User: How does this starting nanobody sit on its target, the high frequency lysogenization protein HflD homolog?

Target: MSDKFQDRTMAFAGICQAAYLVQKVARDGSCDEAALRESLSSILVTNPSQPLEVFNNTHLAIRDGYRALVEQLGADGSQKNAELTRYVVSLIALERKLAKRKDILNMLGERISQIGRQQQHFDLLDEQILANMASIYSDLISPIGPRIQVAGTPLFLQQPLVQHKVRALLLAGIRACVLWRQLGGSRTQIIFARKKMVELAKRY

Starting binder: EVQLVESGGGLVQAGESLRLSCAASGSIISRYVAGWYRQPPGKQREGVAAINPSDQTGYAESVKGRFAISKANAKNTVYLQMNSLRPEDTAVYYCKVGRGLDEYWGQGTQVTVSS

Co-folded model of the target and the binder:
Amino acid sequence: MSDKFQDRTMAFAGICQAAYLVQKVARDGSCDEAALRESLSSILVTNPSQPLEVFNNTHLAIRDGYRALVEQLGADGSQKNAELTRYVVSLIALERKLAKRKDILNMLGERISQIGRQQQHFDLLDEQILANMASIYSDLISPIGPRIQVAGTPLFLQQPLVQHKVRALLLAGIRACVLWRQLGGSRTQIIFARKKMVELAKRY
Amino acid sequence: EVQLVESGGGLVQAGESLRLSCAASGSIISRYVAGWYRQPPGKQREGVAAINPSDQTGYAESVKGRFAISKANAKNTVYLQMNSLRPEDTAVYYCKVGRGLDEYWGQGTQVTVSS
């Protein structure tokens, strides 16, 4: 199994983790804080020396993503989470449009840079930082294509902090899609390598 | 099978308070989102309050500041403290725990607020 295949599978797990955390926050109003921190911190890793650096140089950072990957690609229909599938597919489709927009990618880089500087003085999960990540998604990413409809509990989803976490996580999902595409990820690769991806993901 | 039983409803005057309780027959209150929903006469059921396993809460705008949701995990019970009641709070109140395939509802308890 090639190092590139392992890295592609890891990047796809990163997409699945972001989608899974969106689902948890939208439904429950919160999610695992450690997983949230790992997915959101990946946004700030813009020039990694190796792919795993995006996820803090450890597969443990996206453990929930590997579990979600197995659910998505495992035995068809038995444990299928259609809502999670919809988020993953939508994120991939939206990132493909983003990849064609160099103007937006340049603005994205500048805005992310500003958040990196703010993090030196504020915790990553501070409300101001979450709001800024959310605004990047709303201002630059969401307008490119069809909006990703997030289902959940209206009593939580109407809260600004929950909305900010959801949008920040969607941005983290886009970040993982960028990594996945850069590593040669594609729908065709998933179709033919599904079984191998699942076997690799179960190791984590 | 898990059952939810609401209690504490009744007839009160505007400005008064009521406390609703929802007792679960299984240990589910600590693991799932619990909430209160209400159905006013002739209207659709609407969300009132929710509390998650981390004790974070959410409220409908119409009840913020007046209603408080809480829970006692050891008693498998979720509560709704309703203060400063208004005639428009008149409804059947339902307890809900969980979501999707693991969703449980109580039978409902009537709250009537007279002017």

Advisor: The structures and binding effects described here all come from computation rather than measurement. Numbering runs sequentially along each chain, not by an antibody scheme.

CDR2 supplies most of the interface. Its Ala50 rests on target Leu155 and Phe156, while Asn52 touches Phe156 and hydrogen-bonds to the backbone of target Asp28. The backbones of binder Thr57 and Tyr59 bond to target Gln159 and Gln158, respectively. Val33 in CDR1 lies against target Asp28 and Phe156, and Arg99 in CDR3 against target Arg27. Each mutant is compared with the reference, the best design so far.

User: What happens with binder Ile51 to Tyr and Asn52 to Leu together?

Advisor: The mutant is inferior by the score and has no reliable pose. Ile51 only grazes target Phe156, but leucine cannot reproduce the side-chain bond from Asn52 to target Asp28. That may contribute, though neither swap is isolated.

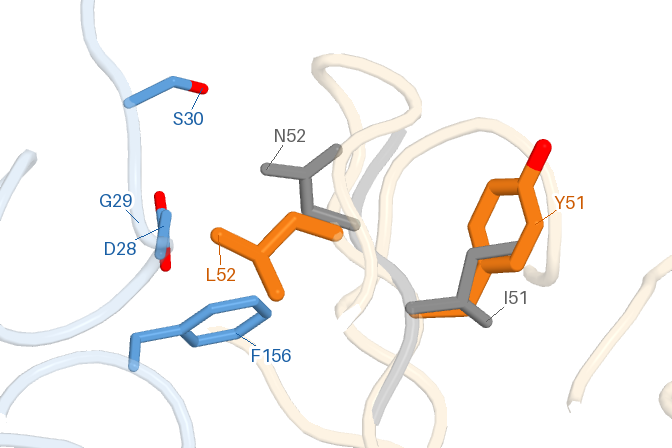
Ile51 to Tyr and Asn52 to Leu are overlaid on the earlier pose, with old side chains gray, new ones orange, and target Asp28, Gly29, Ser30 and Phe156 blue. Only one of the repeated predictions is pictured each time, with dashes for its possible hydrogen bonds; the description keeps to bonds found in a majority of the models.

User: And Ala50 to Arg with Asn52 to Pro?

Advisor: This is a predicted loss, again without a dependable pose. Arginine brings bulk and charge toward hydrophobic target Leu155 and Phe156, while proline removes a hydrogen-bond donor and constrains CDR2. Either could be responsible.

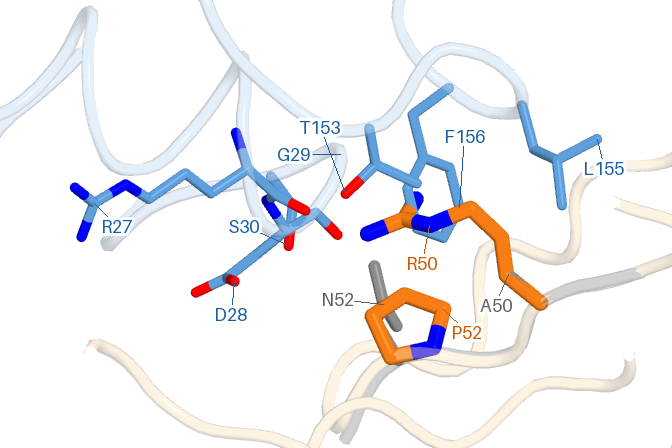
Ala50 to Arg and Asn52 to Pro are overlaid on the earlier pose near target Asp28, Leu155 and Phe156.

User: What about Gly100 to Leu in CDR3?

Advisor: By the score, it is inferior. Gly100 has no stable target contact, and the mutant cannot be placed with confidence, so contacts leave the loss unexplained.

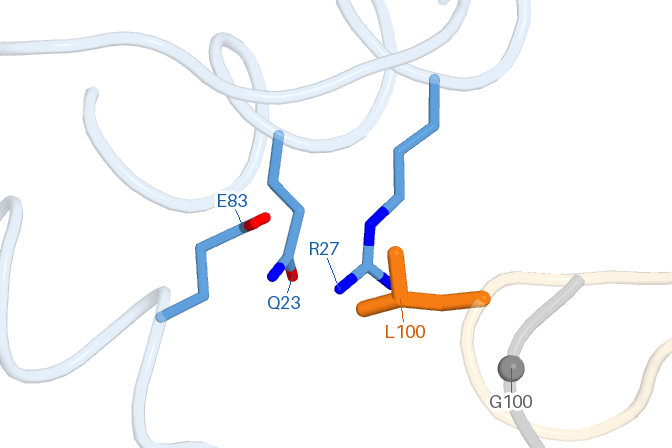
Gly100 to Leu is overlaid on the earlier pose near target Gln23, Arg27 and Glu83.

User: How do Ser54 to Lys and Leu101 to Asn fare?

Advisor: They bring a predicted gain, and both enter the reference. In CDR2, Ser54 hardly reaches target Ser30, whereas the longer lysine lies against it and bonds to the backbone of target Cys31. In CDR3, Leu101 has no lasting contact, while the asparagine hydrogen-bonds to target Arg27 and the backbone of target Lys80. The credit cannot be divided between them.

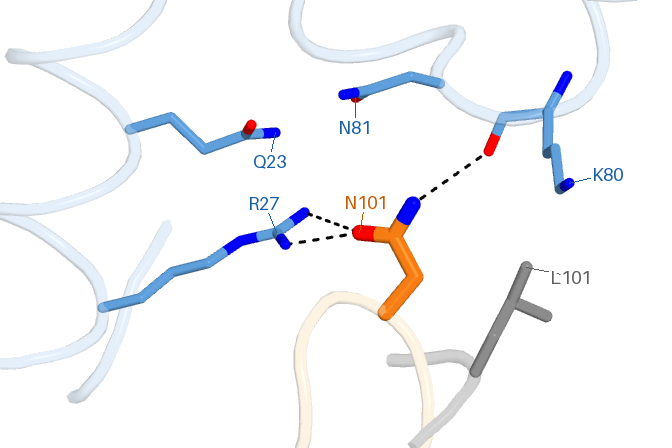
Leu101 to Asn is shown near target Arg27, Lys80 and Asn81, with the old binder overlaid on the new pose.

User: What does Ala50 to Val do?

Advisor: It is superior by the score and is carried forward. Valine keeps alanine's contacts with target Leu155 and Phe156 and also reaches target Thr153. Its extra methyl groups probably fill spare room against this largely nonpolar patch.

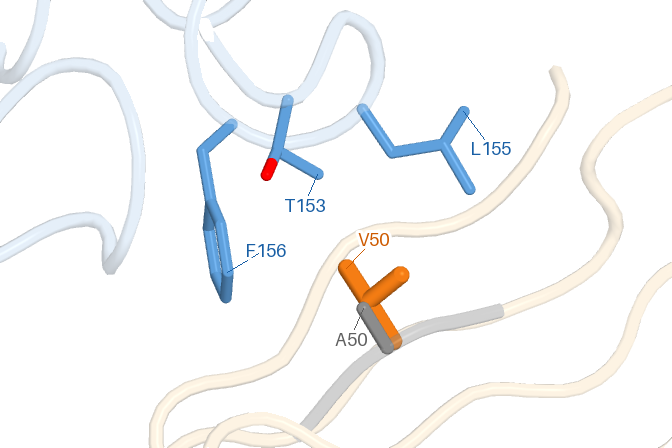
Ala50 to Val is shown with target Thr153, Leu155 and Phe156.

User: And Val50 to Ile?

Advisor: A predicted loss follows, so valine stays. Isoleucine still meets target Leu155 and Phe156 but loses Thr153. Both side chains are hydrophobic and branched, which suggests that the added length fits less well.

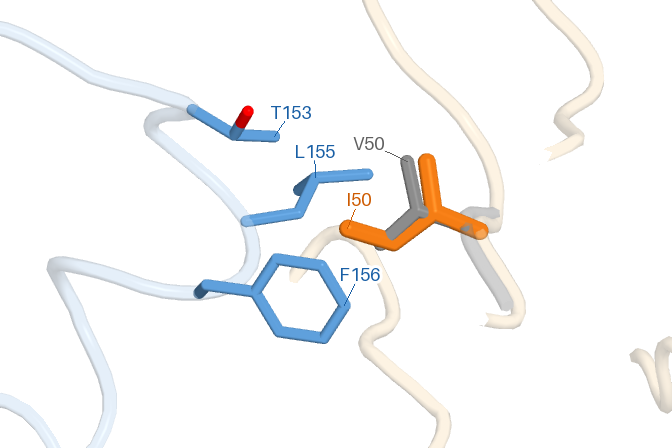
Val50 to Ile is shown with target Thr153, Leu155 and Phe156.

User: What comes of Gly58 to Tyr in CDR2?

Advisor: The mutant is far inferior by the score. Gly58 just brushes target Leu155, Phe156 and Gln159, and with tyrosine no convincing pose emerges. The ring may need room that this close approach lacks.

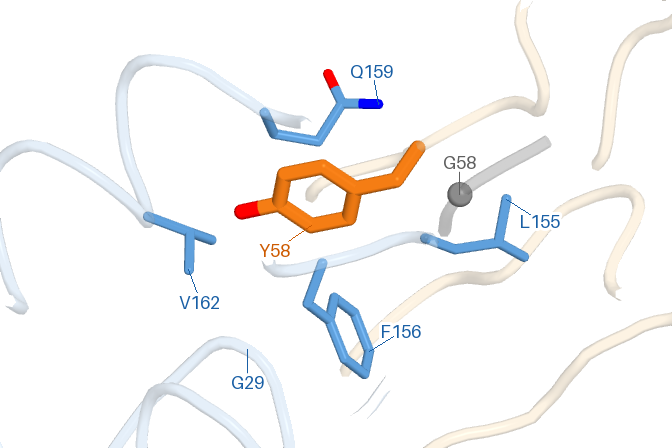
Gly58 to Tyr is shown near target Leu155, Phe156, Gln159 and Val162.

User: How about Gly58 to Asn?

Advisor: It gives a large predicted loss. Unlike glycine, asparagine sits firmly against target Leu155 and Gln159, and it bonds to the Leu155 backbone. However, binder Val50 loses target Thr153, and binder Tyr59 loses its backbone bond to target Gln158. The new contacts appear to displace existing ones.

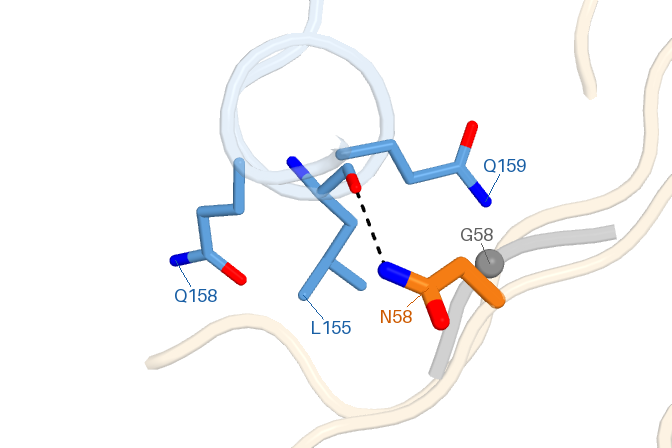
Gly58 to Asn is shown with target Leu155, Gln158 and Gln159.

User: And Gly58 to Ala?

Advisor: That is inferior by the score. The methyl group turns glancing contacts with target Leu155 and Phe156 into packing, but the bond from binder Tyr59 to target Gln158 disappears again. Even a small side chain may shift this stretch of backbone.

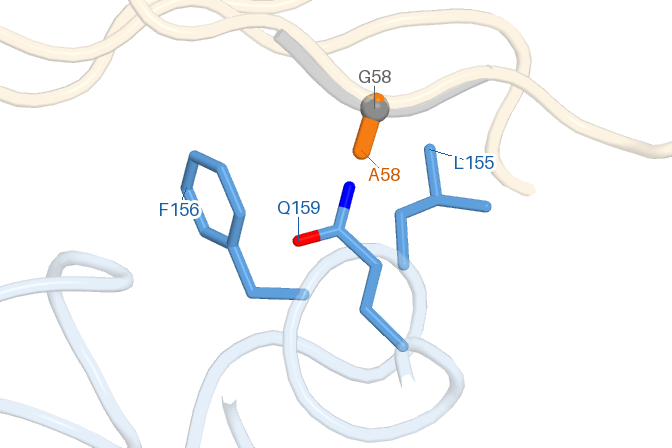
Gly58 to Ala is shown with target Leu155, Phe156 and Gln159.

User: What about Val33 to Ile with Tyr59 to Phe?

Advisor: The pair produces a predicted loss. Ile33 keeps valine's contact with target Asp28 but loses Phe156. Phe59 retains the backbone bond to target Gln158, which needs no tyrosine hydroxyl. The contacts point toward position 33, although the paired swaps leave the cause open.

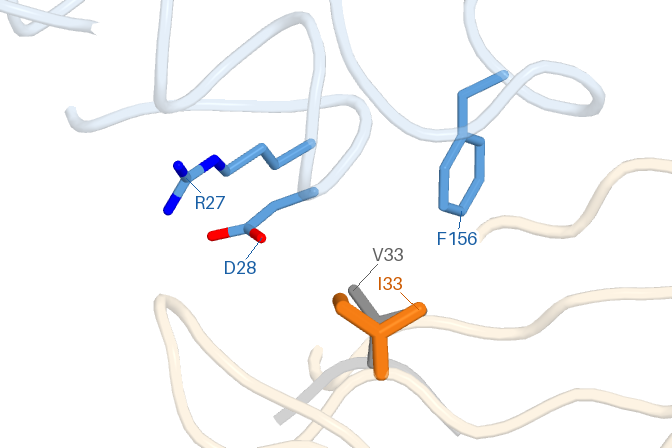
Val33 to Ile is shown with target Arg27, Asp28 and Phe156.

User: How does Val50 to Phe compare?

Advisor: By the score it is far inferior, and its placement is uncertain. Valine fits against target Thr153, Leu155 and Phe156, where a rigid aromatic ring is probably too large despite being hydrophobic.

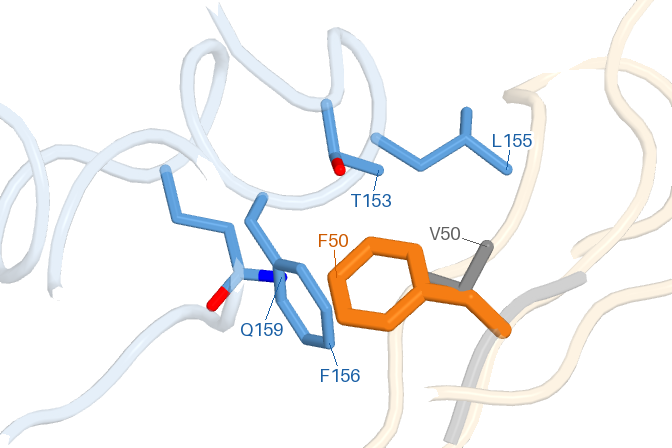
Val50 to Phe is overlaid on the earlier pose near target Thr153, Leu155 and Phe156.

User: What happens with Gln56 to Leu in CDR2?

Advisor: This is a predicted gain, and the mutant becomes the reference. Glutamine only skims target Gly29, Ser30 and Phe156, while leucine settles onto Gly29 and Phe156. Binder Asn52 also gains a hydrogen bond to target Ser30. A nonpolar side chain plausibly suits the aromatic ring better and helps seat the loop.

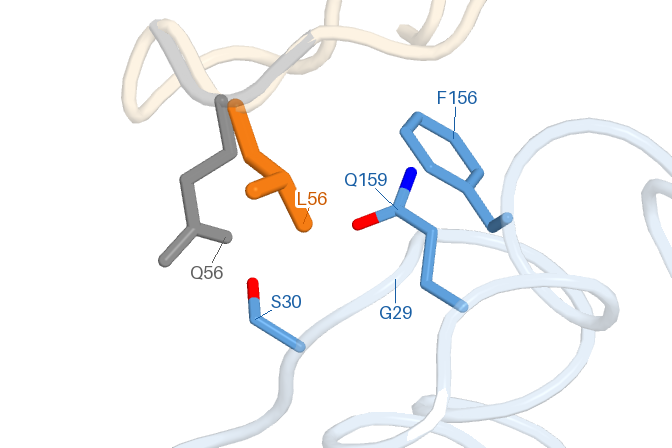
Gln56 to Leu is shown with target Gly29, Ser30, Phe156 and Gln159.

User: And Gly58 to Gln?

Advisor: The predicted loss is large. Glutamine presses against target Leu155, Phe156 and Gln159, which glycine only brushes, and bonds to Gln159. Yet binder Lys54, Thr57 and Tyr59 lose their bonds to target Cys31, Gln159 and Gln158, respectively. The side chain seems to wedge CDR2 out of position.

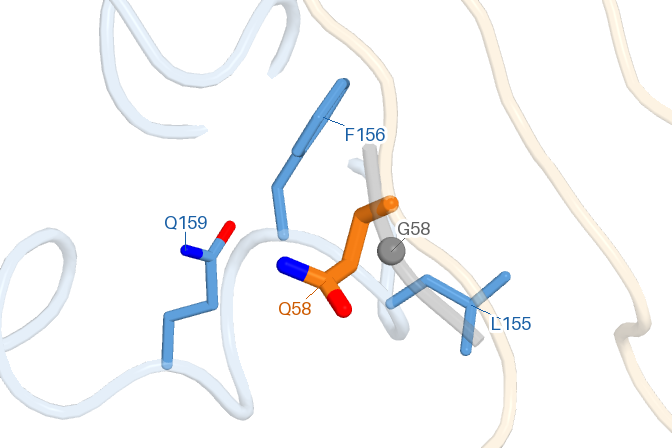
Gly58 to Gln is shown with target Leu155, Phe156 and Gln159.

User: What does Tyr32 to Lys do in CDR1?

Advisor: The score is essentially unchanged, and the reference keeps tyrosine. Neither side chain holds a contact with the target, which may be why trading a ring for a charge matters so little.

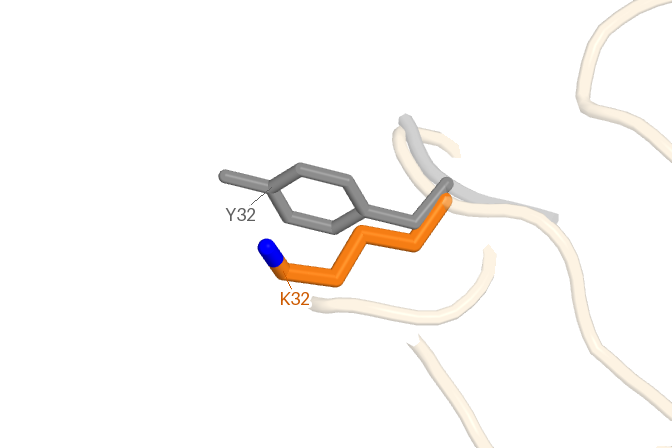
Tyr32 to Lys is shown with no target residue close enough to draw.

User: What about Asn101 to Leu, restoring the starting residue?

Advisor: Leucine is superior by the score and is kept. In the reference it replaces, Asn101 no longer holds its earlier hydrogen bonds steadily. Leucine lies against target Arg27 and Asn81, perhaps using the nonpolar stretch of the arginine, and the backbone of binder Gly100 gains a bond to target Asp28. Leu101 lacks these contacts in the starting design, so its role seems to depend on the other swaps.

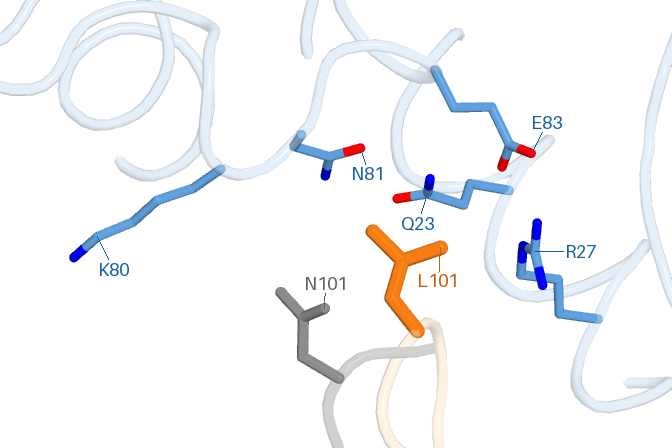
Asn101 to Leu is shown near target Arg27, Lys80 and Asn81, with the old binder overlaid on the new pose.

User: How do Gly98 to Ser and Gly100 to Leu fare together?

Advisor: They yield a predicted gain and join the reference. Leu100 preserves the backbone bond to target Asp28 and adds packing against target Gln23 and Lys24 on a helix, although binder Val50 loses target Thr153. Position 98 has no stable contact before or after. Gly100 to Leu alone is a loss in the starting design, so Ser98 or the intervening swaps may position CDR3 to accept it.

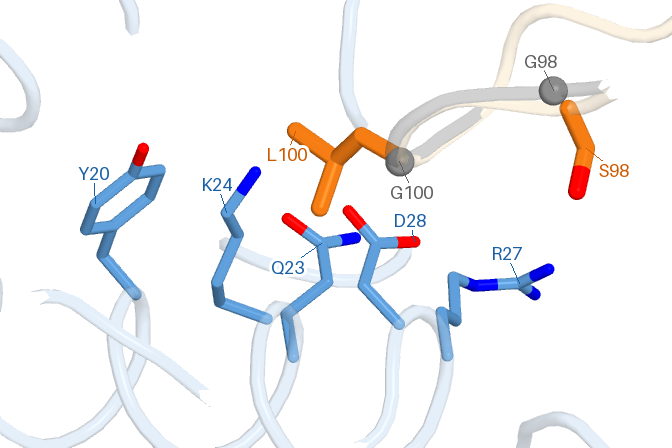
Gly98 to Ser and Gly100 to Leu are shown with target Tyr20, Gln23, Lys24, Arg27 and Asp28.

User: And Val50 to Tyr with Tyr59 to Arg?

Advisor: This mutant is far inferior by the score, with no trustworthy pose. Tyrosine probably crowds target Leu155 and Phe156 where valine fits, as the phenylalanine result suggests. Arginine might also disturb the backbone bond to target Gln158, so neither swap takes sole blame.

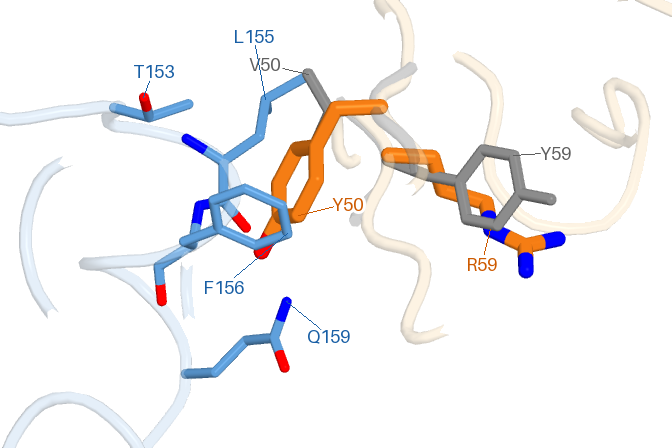
Val50 to Tyr and Tyr59 to Arg are overlaid on the earlier pose near target Thr153, Leu155, Phe156 and Gln159.

User: What does Gly58 to Tyr do in the current reference?

Advisor: Once more it brings a large predicted loss. Glycine lightly touches target Leu155 and Gln159, while the mutant has no reliable placement. The swaps elsewhere apparently open no room for the ring.

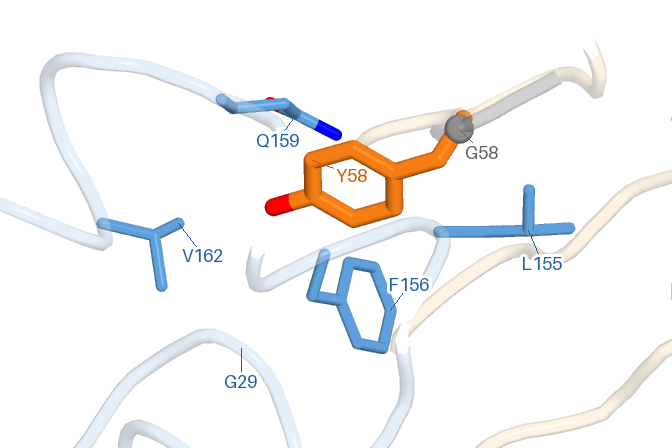
Gly58 to Tyr is overlaid on the earlier pose near target Leu155, Phe156, Gln159 and Val162.

User: Which design is best overall?

Advisor: It is the reference carrying Ala50 to Val, Ser54 to Lys, Gln56 to Leu, Gly98 to Ser and Gly100 to Leu, with Leu101 restored. It is far superior to the start by the score, and its interface is predicted with confidence.

Final binder: EVQLVESGGGLVQAGESLRLSCAASGSIISRYVAGWYRQPPGKQREGVAVINPKDLTGYAESVKGRFAISKANAKNTVYLQMNSLRPEDTAVYYCKVSRLLDEYWGQGTQVTVSS

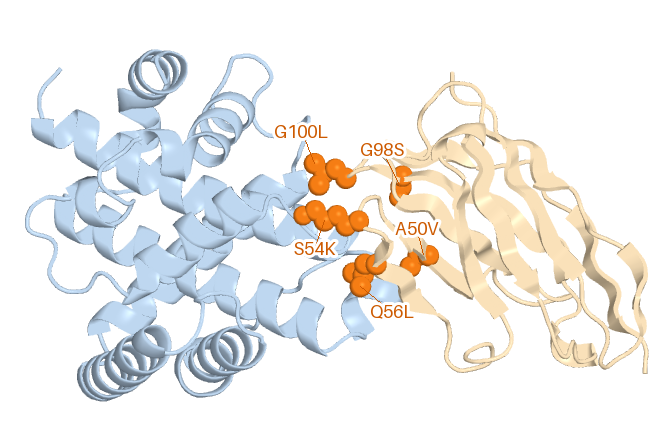
The whole final complex shows the target in pale blue and the binder in pale orange, with side chains that differ from the start as orange spheres.

User: What does this target want from a binder?

Advisor: The predictions favor modestly sized hydrophobic side chains around target Leu155 and Phe156, supplied by binder Val33, Val50 and Leu56. Hydrogen bonds flank that patch: binder Asn52 reaches target Asp28 and Ser30, binder Lys54 reaches target Cys31, and the backbones of binder Thr57 and Tyr59 meet target Gln159 and Gln158. Glycine is favored at binder position 58, probably because it lets those backbone bonds form.

In CDR3, with Ser98 and the CDR2 swaps present, the predictions favor Leu100 against target Gln23 and Lys24, its backbone bonded to Asp28, and Leu101 against target Arg27 and Asn81. Binder Arg99 ends up near the like-charged target Lys24, a possible liability that no mutant tests.

They disfavor anything tried that is larger than valine at binder position 50, every side chain tried at 58 and, less certainly, replacing Asn52. New local contacts are best avoided when they cost the hydrogen bonds along CDR2.